User: What is the target, and where is the site?

Model: It is archaeal elongation factor 1-beta. The modelled site consists mainly of beta strands, with a mix of hydrophobic and charged side chains.

User: Here is the target: MGEVGVRYKIMCDPDSDVSADNIAASINDMTSEVGVVHTVETKPLAFGLMFVEAFCVIEEGDGTVDAFEDAIRAIDGVGEIQVIEIGRLM

And the starting nanobody: EVQLVESGGGLVQPGGSLRLSCAASGFTVSSSLMSWVRQAPGKGLEWIGRIISSGNKRYNPSLKSLVTISRDNSKNTLYLQMNSLRAEDTATYYCARYDVYGPHFRMIWGQGTTVTVSS

How are mutations judged?

Model: All structures and effects on binding are computed, not measured. Each trial mutates the best design so far and is compared with it. Numbering runs sequentially along each chain, not by an antibody scheme.

User: What do Tyr98Phe and Met107Glu do in CDR3?

Model: Predicted affinity is about the same, so neither is kept. The starting nanobody has no reliable placement. In the variant, Phe98 rests against target Leu89, while Glu107 only grazes target Leu89 and Met90.

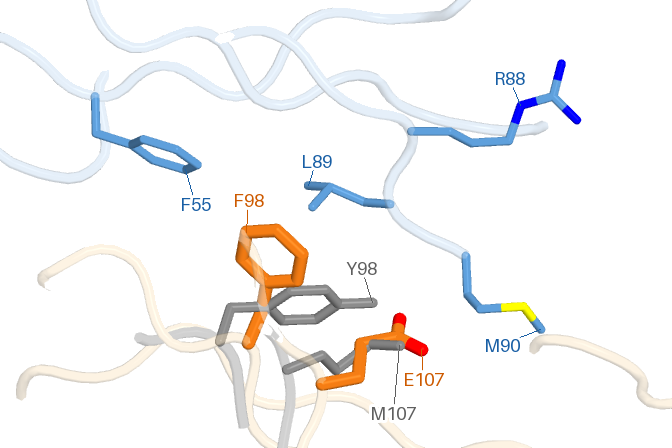
Tyr98Phe and Met107Glu near target Phe55, Arg88, Leu89 and Met90, with old side chains gray, new ones orange and target residues blue. These views use one predicted model apiece and draw its polar contacts as dashes; a bond that most other predictions lack is treated as absent in the text.

User: And Tyr98Phe with Ser53Asn in CDR2?

Model: Predicted affinity is higher, and both carry forward. The binder now has a defined pose. Asn53 lies against target His38 and hydrogen-bonds with it, using backbone and side-chain groups, as suits an amide beside a histidine. Phe98 meets the target's hydrophobic Phe55 and Leu89. This trial alone cannot divide the credit.

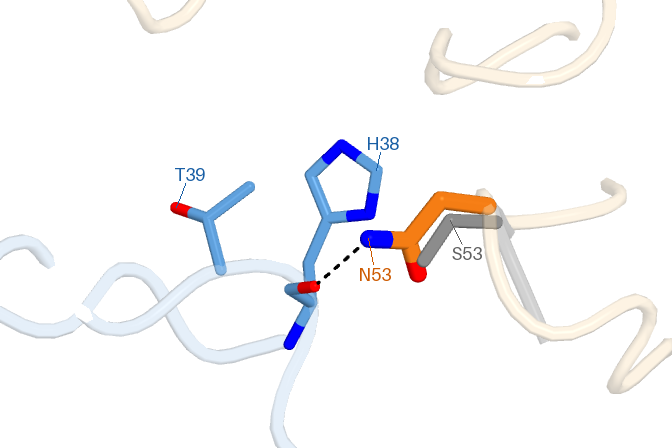
Ser53Asn beside target His38 and Thr39.

User: What about Gly102Asp in CDR3?

Model: It is predicted to be deleterious and is dropped. Gly102 only brushes target Arg7, and with aspartate the binder cannot be placed reliably. So faint a contact does not explain the loss.

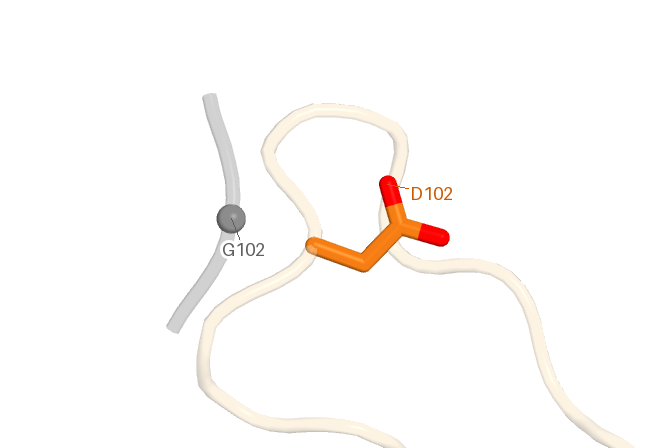
Gly102Asp, with no target residue close enough to be drawn.

User: What does the reversal Phe98Tyr do?

Model: It is predicted to be neutral, so Phe98 stays. Tyrosine keeps target Leu89 but trades contact with target Phe55 for a hydrogen bond to the Met90 backbone. Either ring seems to serve, which suggests that Asn53 drives the earlier gain.

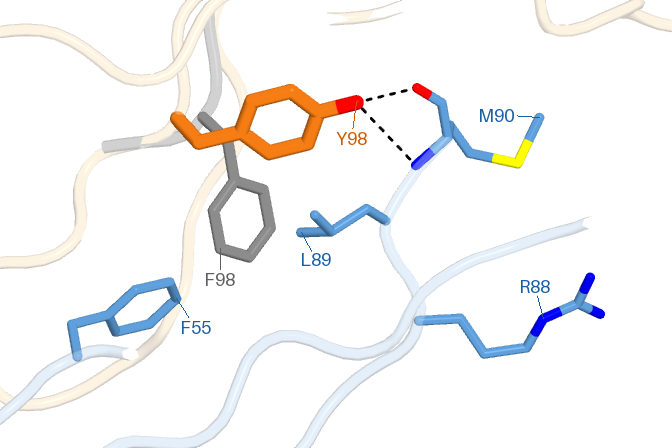
Phe98Tyr near target Phe55, Arg88, Leu89 and Met90.

User: How do Leu33Thr in CDR1 and Phe105Ile in CDR3 fare?

Model: Predicted affinity is far lower, and both are discarded. Leu33 nestles against target His38 and Leu89. Phe105 covers target Phe55, Glu85, Ile86 and Gly87, and its backbone hydrogen-bonds to Glu85. The variant has no dependable pose. Smaller side chains probably leave this surface poorly filled, though either mutation could be responsible.

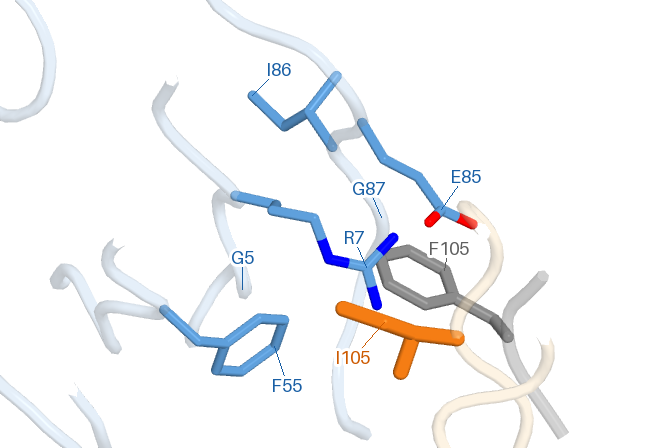
Phe105Ile, with the variant laid onto the earlier pose, near target Phe55, Glu85, Ile86 and Gly87.

User: And Arg50Trp in CDR2?

Model: This is predicted to be strongly deleterious, so Arg50 stays. Arginine forms a salt bridge with target Glu3, whereas the tryptophan variant finds no convincing placement. The likely cause is losing the charge pair, perhaps compounded by the ring's bulk.

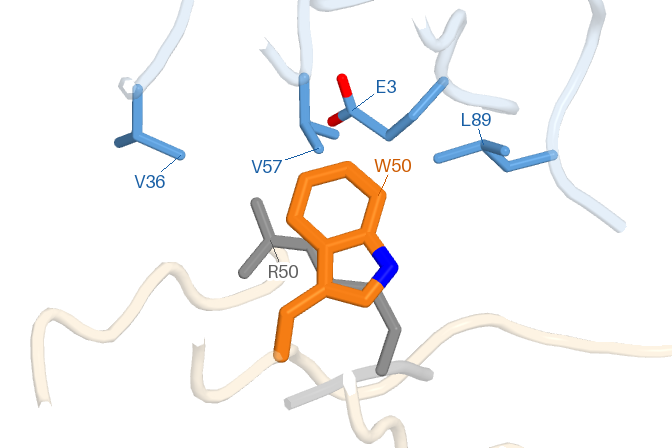
Arg50Trp near target Glu3, Val36, Val57 and Leu89.

User: What happens with His104Pro in CDR3?

Model: Predicted affinity is higher, making this the best design so far. Both residues merely skim target Glu85. Nearby, binder Phe105 gains contact with target Leu89, while binder Tyr101 loses target Thr39. Proline restricts the backbone, so it may help by shaping the loop.

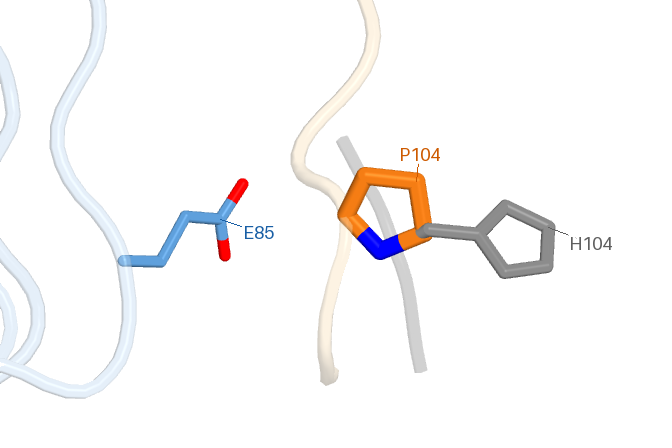
His104Pro beside target Glu85.

User: Suppose Pro104His comes with Met107Asp?

Model: The pair is predicted to be deleterious and is not kept. Position 104 still skims target Glu85, but Asp107 has no lasting contact, where Met107 leans on target Met90. Removing the proline could account for the decline, so aspartate's own effect is unclear.

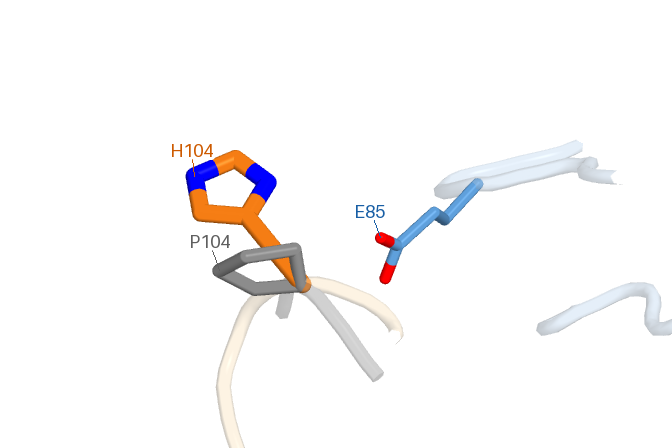
Pro104His beside target Glu85.

User: What about Val100Ile in CDR3?

Model: Predicted affinity is lower, so valine remains. Both residues touch target Phe55 and make a backbone hydrogen bond to target Arg7. However, isoleucine loses target His38, and binder Phe105 loses target Leu89. The extra carbon may nudge the loop out of position.

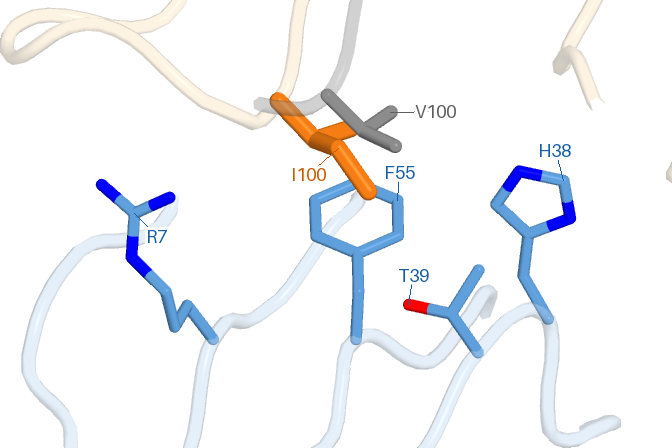
Val100Ile among target Arg7, His38, Thr39 and Phe55.

User: And Met107Glu on its own?

Model: Here it is predicted to be beneficial, and it carries forward. Glutamate gives up methionine's contact with target Met90 and finds no steady partner, so contacts do not explain the gain. Its neutral showing alongside Tyr98Phe in the first trial suggests that the surrounding sequence matters.

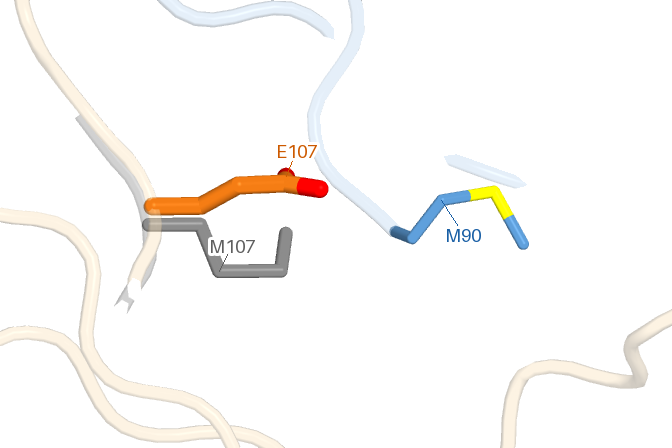
Met107Glu near target Met90.

User: How about Gly102Ala with Pro104Gly?

Model: Predicted affinity is much lower, and neither is retained. Position 102 shifts its faint contact from target Arg7 to Glu85. Gly104 makes a backbone hydrogen bond to target Glu85, which proline only grazes. Binder Phe105 loses its own bond there, though it picks up target Gly5 and Ile86, and binder Pro103 leaves Arg7. The loop appears to rearrange, but the mutations' roles cannot be separated.

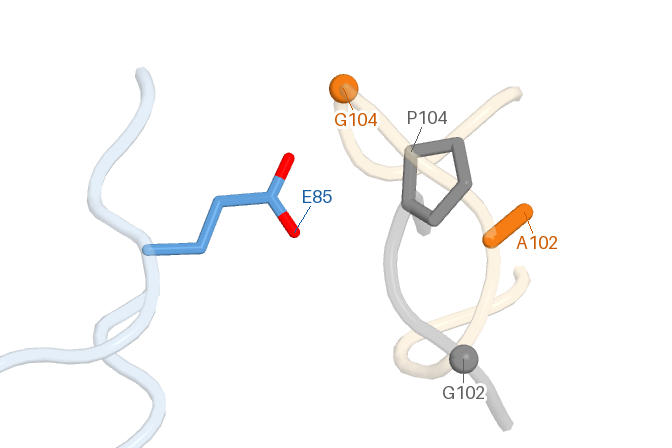
Gly102Ala and Pro104Gly near target Glu85, with the old binder laid onto the new pose.

User: What does Arg58Val do in CDR2?

Model: It is predicted to be highly deleterious, so Arg58 stays. Arginine lies against target Glu3 and Glu59 and forms salt bridges with both. With valine the pose becomes uncertain, presumably because a short, uncharged side chain cannot engage this acidic patch.

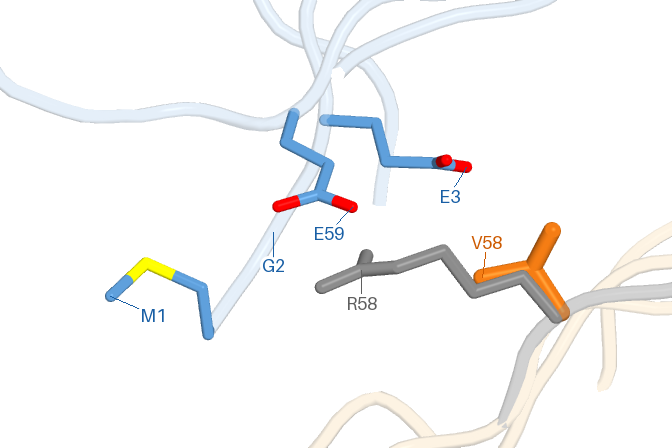
Arg58Val, with the variant laid onto the earlier pose, near target Met1, Gly2, Glu3 and Glu59.

User: And Asn56Phe, in the same loop?

Model: Predicted affinity is essentially unchanged, and Asn56 remains. Either side chain hardly reaches target Val36, so the ring seems to find little to bury itself against.

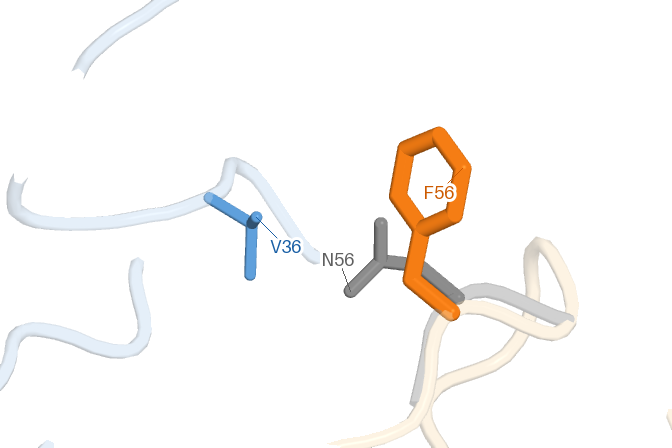
Asn56Phe near target Val36.

User: What is the effect of Phe105Lys?

Model: Predicted affinity is far lower, so phenylalanine is retained. Phe105 contacts target Phe55, Glu85, Gly87 and Leu89, with its backbone bonded to Glu85, while lysine holds on to nothing consistently. Binder Val100 also loses target Arg7 and His38, and binder Pro103 loses Arg7. The ring apparently anchors much of CDR3, which a flexible, charged chain cannot do.

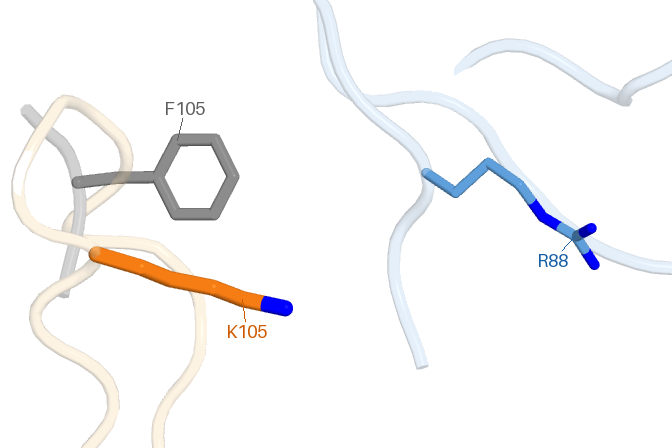
Phe105Lys near target Arg88, with the old binder laid onto the new pose.

User: What about Ser31Thr in CDR1 together with Gly102Asp?

Model: Together they are predicted to be beneficial, and both are kept. Before and after, position 31 only brushes target His38, and position 102 target Arg7, with no salt bridge. Binder Phe105 gains target Gly5, while binder Val100 loses His38. These shifts offer no clear explanation. Since Gly102Asp alone is unfavorable in an earlier design, its effect may depend on Thr31, Pro104 or Glu107.

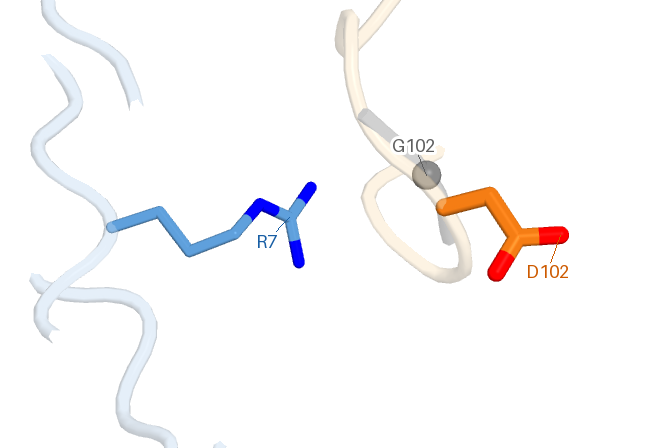
Gly102Asp near target Arg7.

User: And Asn53Tyr with Asp102Gly?

Model: Predicted affinity is lower, so both are dropped. Tyr53 still rests on target His38 and bonds to it through the binder backbone, but lacks asparagine's other hydrogen bonds. Position 102 still brushes target Arg7. Binder Val100 regains His38, and binder Phe105 loses target Gly5.

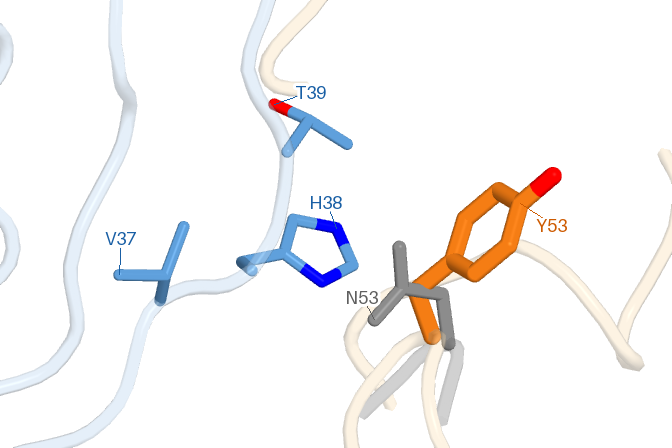
Asn53Tyr near target Val37, His38 and Thr39.

User: What does Asn53Tyr do alone?

Model: It is predicted to be deleterious, and Asn53 stays. The same hydrogen bonds to target His38 disappear with binder Asp102 still present, suggesting that a ring cannot replace the amide here.

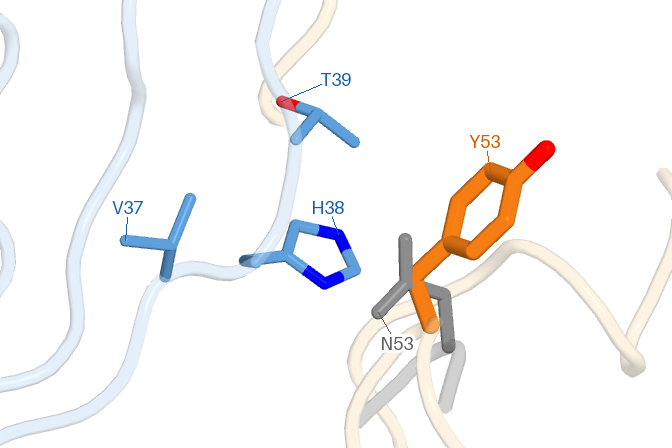
Asn53Tyr beside target Val37, His38 and Thr39.

User: Which design is best overall?

Model: It carries Ser31Thr, Ser53Asn, Tyr98Phe, Gly102Asp, His104Pro and Met107Glu. Its predicted affinity is far higher than the starting nanobody's, with moderate confidence in the modelled interface.

Its sequence is: EVQLVESGGGLVQPGGSLRLSCAASGFTVSTSLMSWVRQAPGKGLEWIGRIINSGNKRYNPSLKSLVTISRDNSKNTLYLQMNSLRAEDTATYYCARFDVYDPPFREIWGQGTTVTVSS

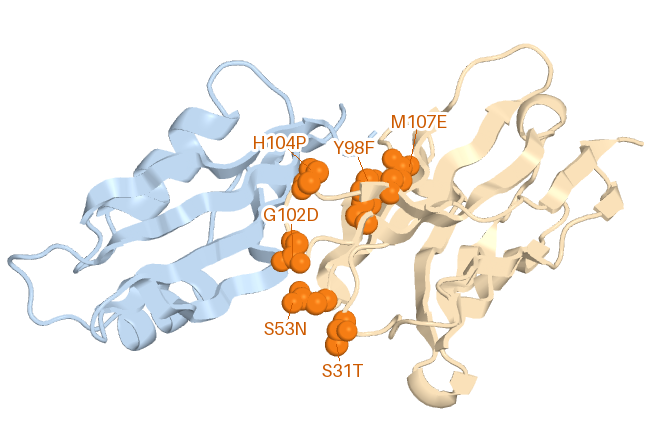
The final complex, with the target pale blue, the binder pale orange and side chains that differ from the start as orange spheres.

User: What does this target want from a binder?

Model: The predictions favor arginines at binder positions 50 and 58 for the target's acidic Glu3 and Glu59 patch, and asparagine at 53 for hydrogen bonding to target His38. They favor hydrophobic cover around target Phe55 and Leu89, from binder Phe105, Leu33, Val100 and either phenylalanine or tyrosine at 98. Binder Trp47, Ile52 and Pro103 add packing but are untested.

Proline at 104, glutamate at 107 and the Thr31 and Asp102 pair are favored in context, despite little direct contact. The predictions argue against removing either arginine, putting lysine at 105, enlarging Val100 to isoleucine or placing tyrosine at 53. They also disfavor shrinking Leu33 and Phe105 together, or pairing Ala102 with Gly104.